# Fitting an antibody Fv to a YybH family protein

A phenylalanine on one of the target's strands stood out at this site, an aromatic ring among aliphatic neighbors, with acidic residues nearby. The target was a YybH family protein from Alphaproteobacteria, possibly a single domain of it. All structures here were predicted, and every verdict on binding came from scoring their interfaces, with nothing measured.

Target sequence: MRHGDATFNQGDAKTVASLYIDDAMLLPPTHDVIEGTAGIEQFFTGVIGSGATDHTLQPIRIVEDDDTVVAAARWTAKGKDQDGVATTFQGMATHVFEKQDDGSLKLGLHTFN

Starting Fv: VH: DVQLQESGPGLVKPSQSLSLTCSVTGYSITSGKFWNWIRQFPGNKLEWMGYISYKGKTLYNPSLKNRVSITRDTSKNQFFLKLNSVTAEDTARYYCTRIHRLIMYWGQGTLVTVSA VL: DIVMTQSQKFMSTSVGDRVSITCKASQNVLVFVAWYQQKPGQSPKLLIYSAITRHTGVPDRFTGSGSGTDFTLTINNMKSEDLADYFCQQTFDALRTFGAGTKLELK

Predicted structure:
Amino acid sequence: MRHGDATFNQGDAKTVASLYIDDAMLLPPTHDVIEGTAGIEQFFTGVIGSGATDHTLQPIRIVEDDDTVVAAARWTAKGKDQDGVATTFQGMATHVFEKQDDGSLKLGLHTFN
Amino acid sequence: DVQLQESGPGLVKPSQSLSLTCSVTGYSITSGKFWNWIRQFPGNKLEWMGYISYKGKTLYNPSLKNRVSITRDTSKNQFFLKLNSVTAEDTARYYCTRIHRLIMYWGQGTLVTVSA
Amino acid sequence: DIVMTQSQKFMSTSVGDRVSITCKASQNVLVFVAWYQQKPGQSPKLLIYSAITRHTGVPDRFTGSGSGTDFTLTINNMKSEDLADYFCQQTFDALRTFGAGTKLELK
């Protein structure tokens, strides 16, 4: 079950960023608006560098039309709280995929809390 | 409803080219979708061969790129598979399919045997 | 290429059983896996797409789960008409790839 995000769990922010379109938007719990794959790579470099591991996604609902797929999911990750105590972080995520001209999917919008 | 029907010779000699037609009814192949060829070998292994998109763009399985081409005739609402230099290992049931969003819809399939 | 591995080629089962068929992707495909059922002489029939979504007309005893690299098709209360080959497919990359299949057989 928790093997579903091997790219994140391998600690490779560049590979994670490659899942996004060039002008993608990431809306993390910090309330920053992060645009572009360079900013997204930098964000996930920071997340991985803080010790976040064992990221998992548990899909709830998939809705799609001709050009777009929207996936709602629960996420979890292991890390340390502000006191350095090992803990499991969790939340909800929405991924909005855009279908590429070759029929592949890339993330255009990603929000999580 | 959209229908896909494969047609073409059921027997092809080694070293020749395999040519198949997919006739589409109920939807124009230029209005949308991805129009694919998939084959299934004896023993049930499935292999995606490639597509032609509604815009006419093609993509081929790299394992077949030197031998496969997919074309279309939009006036007949048909798309075609050509596979060159066939051997007995190309014996399979060939399906044409369409992809709408993430859903693949299959034709009935046609058996092609490569034999002298 | 994204390799889809179904480690069980055959599974023996009985009517009424709960059966779980697994599929592993060689890299992260998020939720983009489809499951097909195929009976002799027929084309593959779509059961599940996007890992969890049942296709129209598929009985609710068929459920899909998983994300990332590990996916499962579960048949609850197996029926004799469920004896078939089952294939997973990743639908994330345009270069579609399939598992080698799992055949359900009666004990």

H: and L: mark the binder's heavy and light chains, each numbered sequentially, and unprefixed residues belong to the target. A script chose the mutations, applying each step to the baseline, the best design up to that point.

## CDR-H3 and the light-chain contacts

Step 1 was H:L102R + L:F92S. H:Leu102 lay against Glu64 and Val69, and L:Phe92 against Leu105, each also making a backbone hydrogen bond. The calculation disfavored the pair. No reliable pose emerged, plausibly because both nonpolar contacts had been traded for polar side chains.

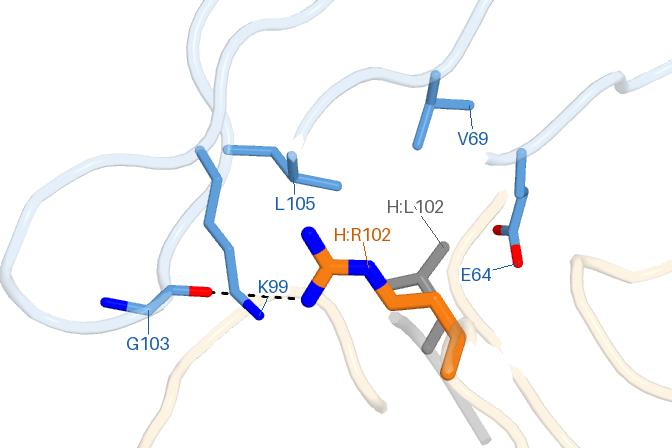
H:L102R near Glu64, Val69 and Leu105, with the old side chain gray, the new one orange and target residues blue. These views use one predicted model apiece and draw its polar contacts as dashes; the discussion ignores those that don't recur across predictions.

Step 2 combined L:L30K + L:D93R. L:Leu30 touched Phe97, while L:Asp93 had no steady partner. This variant was disfavored and could not be placed with confidence. A charge beside Phe97 may have been costly, though the mutations were not separated.

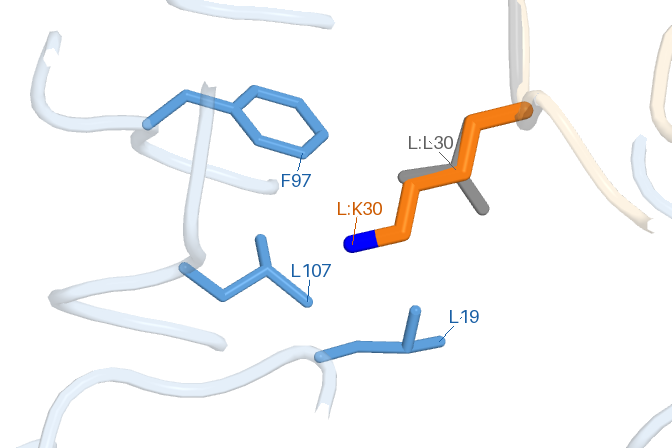
L:L30K overlaid on the earlier pose, near Leu19, Phe97 and Leu107.

In step 3, L:I52L altered a CDR-L2 residue resting on Pro59 and Ile60. The calculation preferred the baseline. Docking became uncertain despite the unchanged size and hydrophobicity, suggesting that isoleucine's beta-branched shape mattered.

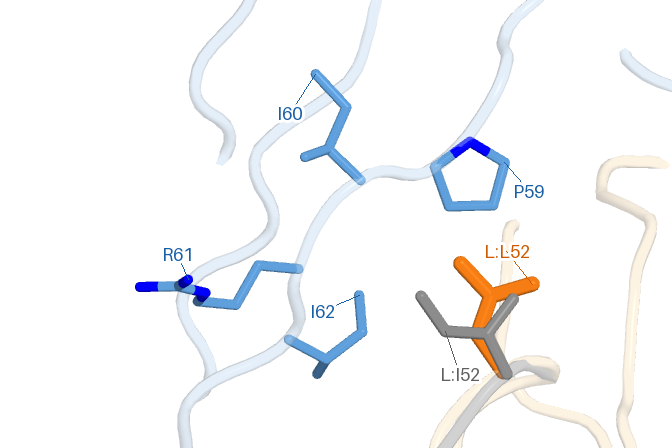
L:I52L overlaid on the earlier pose, beside Pro59, Ile60 and Ile62.

Step 4, H:L102G, removed the side chain covering Glu64 and Val69. It was disfavored, with no dependable pose. Glycine can still form a backbone hydrogen bond, so lost packing or a looser loop was the likelier cause.

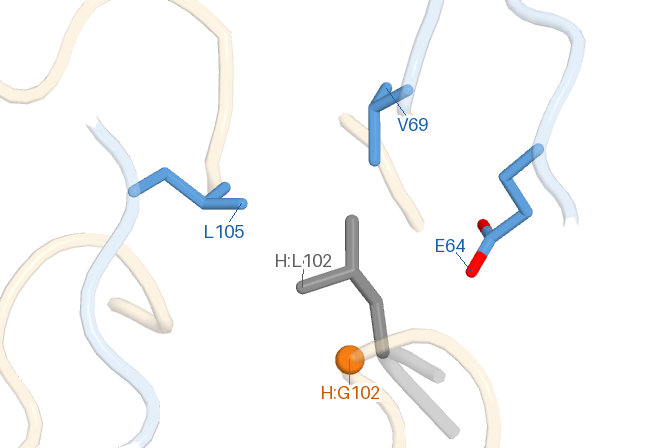
H:L102G overlaid on the earlier pose, with Glu64, Val69 and Leu105.

Step 5 brought L:Y49F + L:F92D. Framework residue L:Tyr49 only grazed Glu64, and L:Phe92 sat on Leu105. The calculation went against this pair and left the binding mode unresolved. A carboxylate would suit that leucine poorly, although the lost tyrosine hydroxyl could also have contributed.

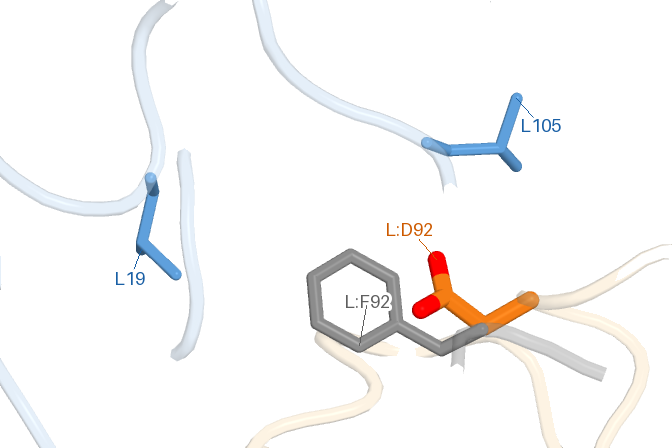
L:F92D beside Leu19 and Leu105.

## The acidic edge around Glu64

Step 6 was H:R101K. The arginine packed against Glu64 and Asp65, formed a salt bridge with Asp66, and hydrogen-bonded to the Glu64 backbone and, through its own backbone, to Lys99. Lysine was favored by the calculation and joined the baseline. It kept the Glu64 and Asp65 contacts but lost Asp66 and Lys99, while L:Ser67 slipped off Pro59. The contacts did not explain the gain, but the salt bridge was apparently dispensable.

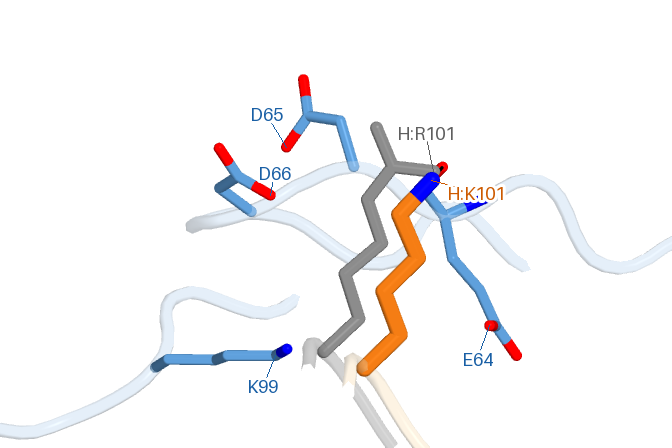
H:R101K among Glu64, Asp65, Asp66 and Lys99.

Step 7 paired H:K101V + L:S50K. H:Lys101 contacted Glu64 and Asp65, while L:Ser50 touched Ile62 and, in this baseline, hydrogen-bonded to Glu64. The result was strongly disfavored and lacked a trustworthy pose. Valine offered the acidic edge no polar group, and lysine may have crowded Ile62.

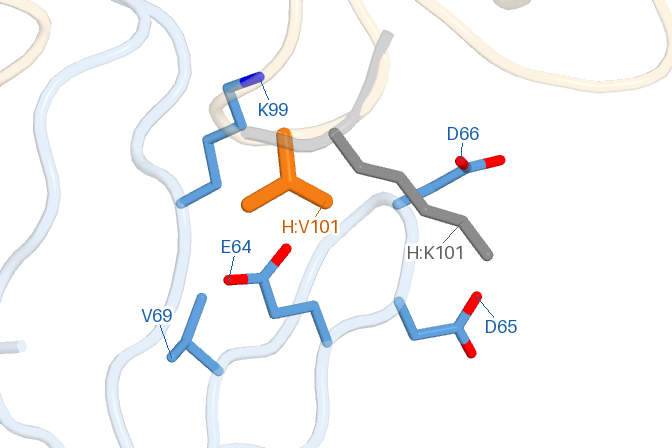
H:K101V near Glu64, Asp65 and Asp66.

## The Phe97 patch and its borders

Step 8, L:F32Y, added a hydroxyl to the ring lying against Val69, Phe97 and Leu105. The calculation disfavored it by a wide margin. No confident complex formed, probably because these nonpolar surroundings offered the hydroxyl neither room nor a partner.

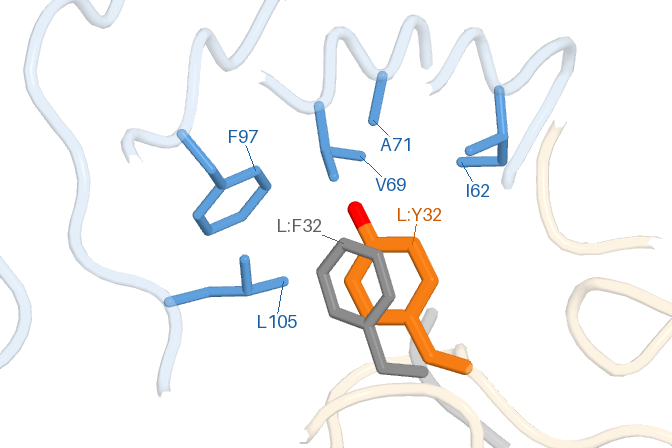
L:F32Y facing Val69, Phe97 and Leu105.

In step 9, L:V31E + L:R96Q changed a valine on Pro59 and an arginine skimming Gly103. The pair was heavily disfavored, and its placement was uncertain. Burying glutamate against proline was a plausible penalty, but the arginine's loss could not be discounted.

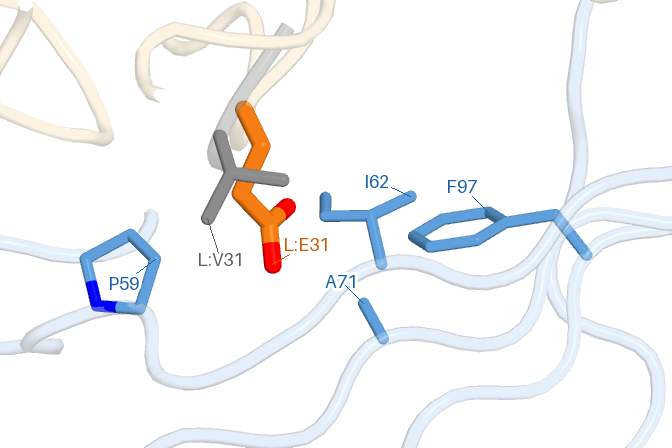
L:V31E near Pro59, Ile62 and Phe97.

Step 10 applied L:T91S + L:A94L to CDR-L3, where the threonine brushed Leu105 and the alanine met Asp102. The baseline was much preferred. With no reliable pose to inspect, crowding of the Asp102 loop by leucine remained only a guess.

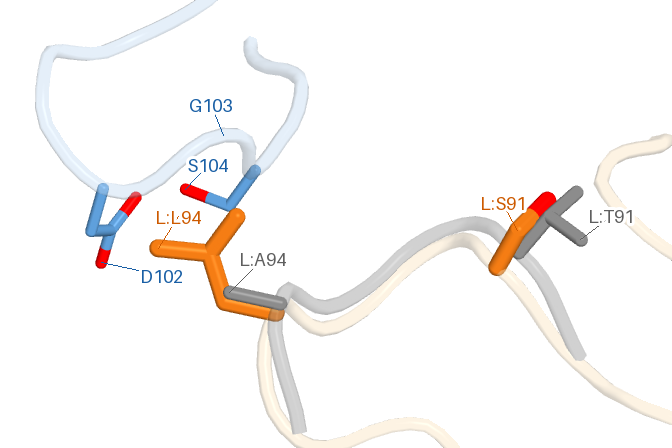
L:A94L and L:T91S overlaid on the earlier pose, beside Asp102, Gly103 and Ser104.

Step 11 was H:K101R + H:L102A, replacing the lysine on Glu64 and Asp65 and the leucine on Glu64 and Val69. The calculation disfavored it and found no convincing pose. Arginine had already trailed lysine, and alanine presumably left Val69 poorly covered, so either could have hurt.

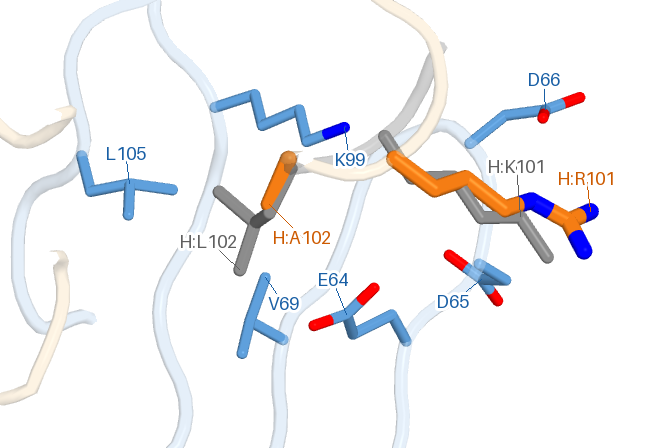
H:K101R and H:L102A overlaid on the earlier pose, near Glu64, Asp66 and Val69.

Step 12 tried L:F32V + L:D93Q. The phenylalanine spanned Val69, Phe97 and Leu105, whereas the aspartate had only a glancing contact with Ser104. This design was sharply disfavored and did not dock confidently. Valine was probably too short to replace the ring, though its effect was not isolated.

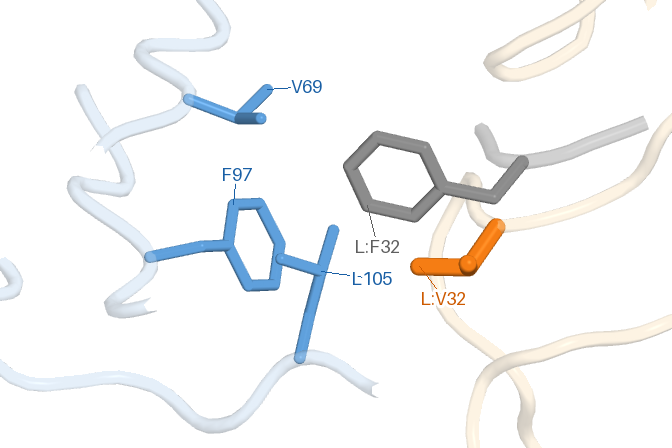
L:F32V opposite Val69, Phe97 and Leu105.

Step 13, L:L30F, changed the leucine whose only partner was Phe97. It was strongly favored by the calculation and became the baseline. The ring kept Phe97 and reached Leu19, His95 and Leu107. Elsewhere, L:Ile52 gained Ile62 and L:Ser67 regained Pro59. The larger, flat side chain seemed to fill a mostly hydrophobic surface that leucine had only partly covered.

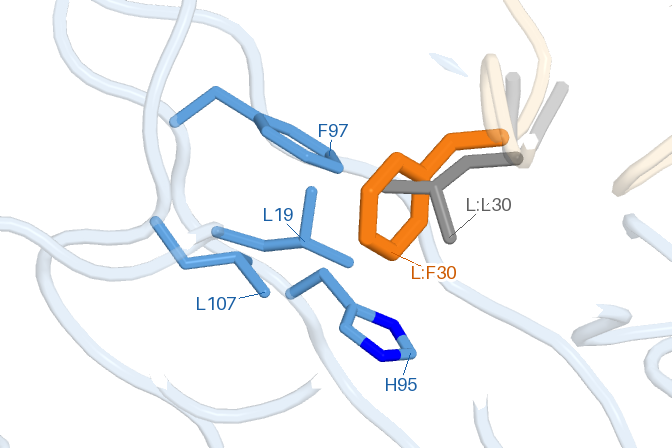
L:L30F with Leu19, His95, Phe97 and Leu107.

Step 14 made L:R96K at the arginine just within reach of Gly103. The calculation was essentially indifferent, so arginine stayed. Lysine made the same faint contact, and L:Ile52 picked up Ile60. Preserving the charge at a marginal contact evidently changed little.

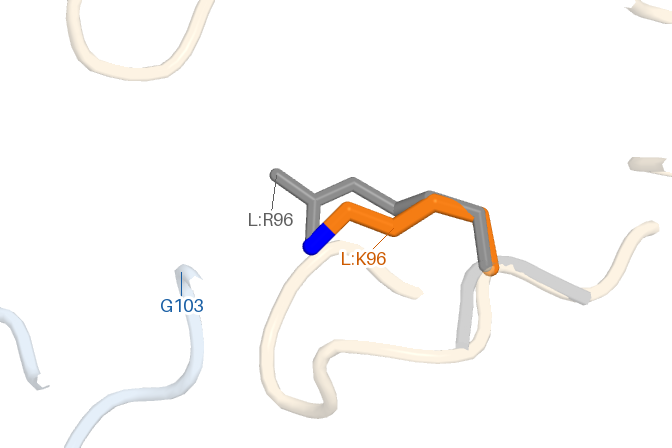
L:R96K near Gly103.

## Ile62 and the neighboring surface

Step 15 introduced H:Y54D + L:T53I at positions with no steady target contact. The calculation favored the pair, and both were carried forward. H:Asp54 still had no consistent partner, but L:Ile53 now packed against Ile62. That added nonpolar contact was the visible explanation, although neither mutation was tested alone.

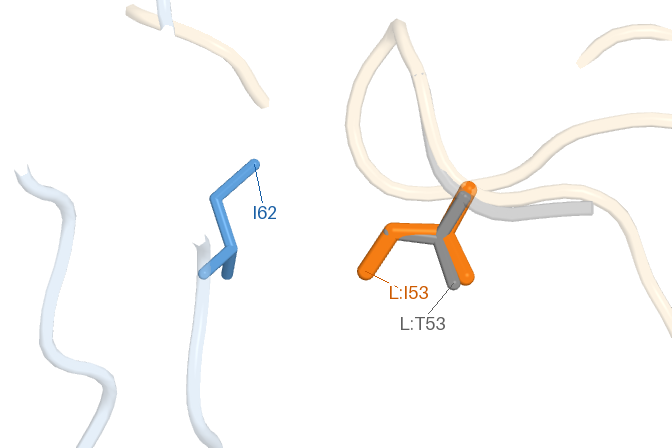
L:T53I beside Ile62.

Step 16, H:K101N, replaced a lysine that by now touched only Glu64. It was neither favored nor disfavored to any clear degree, and lysine was retained. Asparagine kept the Glu64 contact and hydrogen-bonded to Lys99, suggesting that a neutral polar group could serve here too.

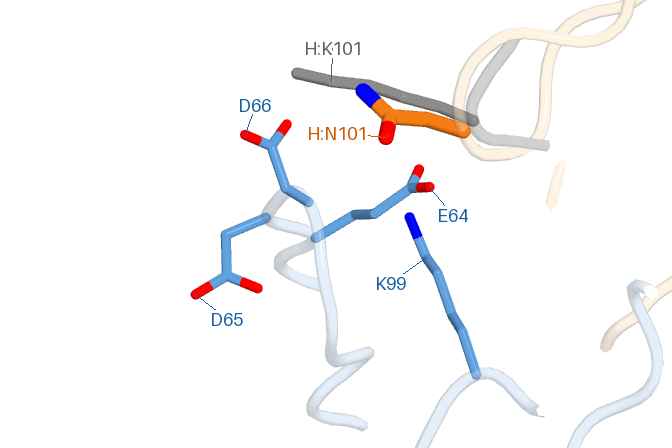
H:K101N with Glu64, Asp66 and Lys99.

Step 17 was L:F30I + L:F32Y. L:Phe30 covered Leu19, His95, Phe97 and Leu107, and L:Phe32 covered Val69, Phe97 and Leu105. The calculation came down heavily against the pair, giving no credible pose. Tyrosine alone had been very costly in step 8, so isoleucine's share was unknown.

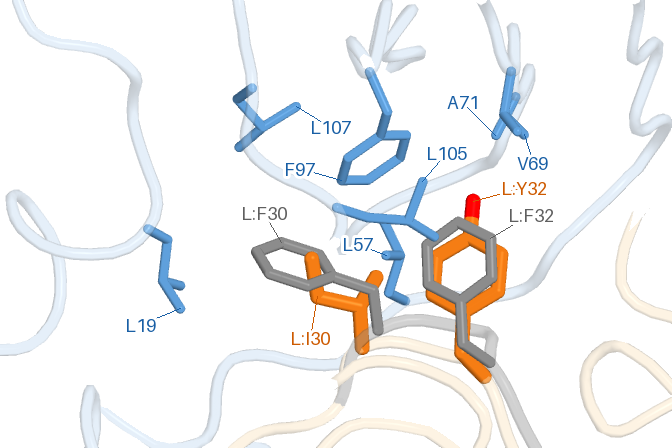
L:F32Y and L:F30I around Leu19, Val69, Phe97 and Leu105.

Step 18 combined L:S50P + L:T91E, changing a serine on Ile62 and a threonine at the fringe of Leu105. It was strongly disfavored. Both new residues kept those contacts, yet L:Val31, L:Ile52 and L:Ile53 all lost Ile62. Proline may have reshaped CDR-L2, or glutamate may have shifted the fit near Leu105.

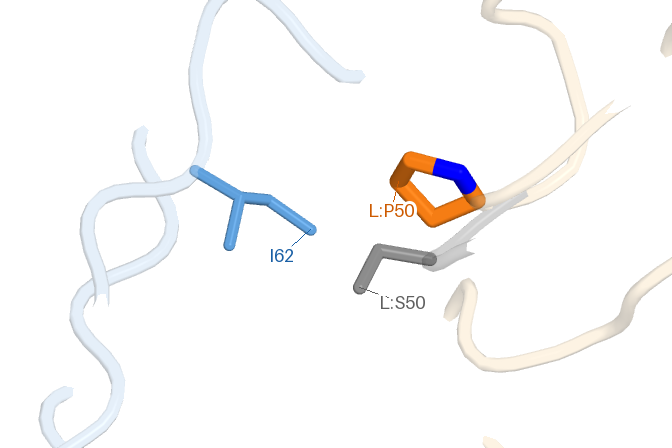
L:S50P next to Ile62.

## The assembled interface

The best design was the baseline from step 15, carrying H:Y54D + H:R101K + L:L30F + L:T53I. The calculation favored it strongly over the start, and its predicted interface was confident.

Final Fv: VH: DVQLQESGPGLVKPSQSLSLTCSVTGYSITSGKFWNWIRQFPGNKLEWMGYISDKGKTLYNPSLKNRVSITRDTSKNQFFLKLNSVTAEDTARYYCTRIHKLIMYWGQGTLVTVSA VL: DIVMTQSQKFMSTSVGDRVSITCKASQNVFVFVAWYQQKPGQSPKLLIYSAIIRHTGVPDRFTGSGSGTDFTLTINNMKSEDLADYFCQQTFDALRTFGAGTKLELK

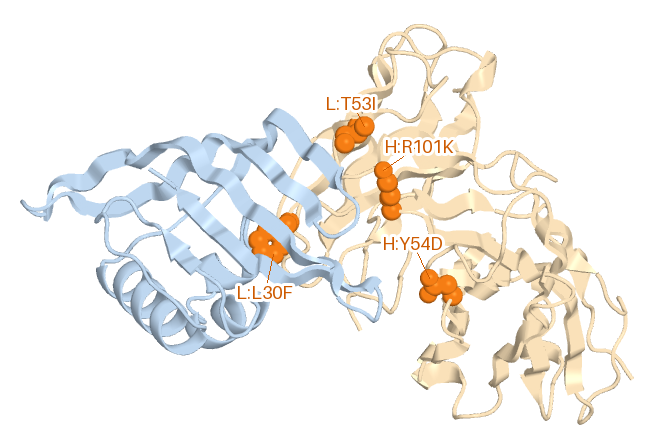
The final complex, with the target pale blue, the binder pale orange and side chains that differ from the start as orange spheres.

## What this target wanted

Above all, the predictions favored aromatic coverage of the patch around Phe97. L:Phe30 reached across to Leu19, His95 and Leu107, L:Phe32 met Val69 and Leu105, and L:Phe92 lay against Leu19, Phe97 and Leu105. Along Pro59 and Ile62, they favored branched hydrophobes at L:31, L:52 and, less certainly, L:53, beside the small L:Ser50.

At Glu64, the preferred arrangement was leucine at H:102, reaching Val69, with lysine or asparagine at H:101. The modelled rim also held hydrogen bonds from H:Tyr51 to Asp102, L:Asn28 to Asp5, L:Ser67 to Leu57 and L:Thr69 to Gly4, none of them probed by mutation.

The clearest things to avoid were a hydroxyl on the L:32 ring, leucine at L:52 and removal of the H:102 side chain. Charges facing the nonpolar surfaces also accompanied poorer predicted binding, though always alongside a second mutation.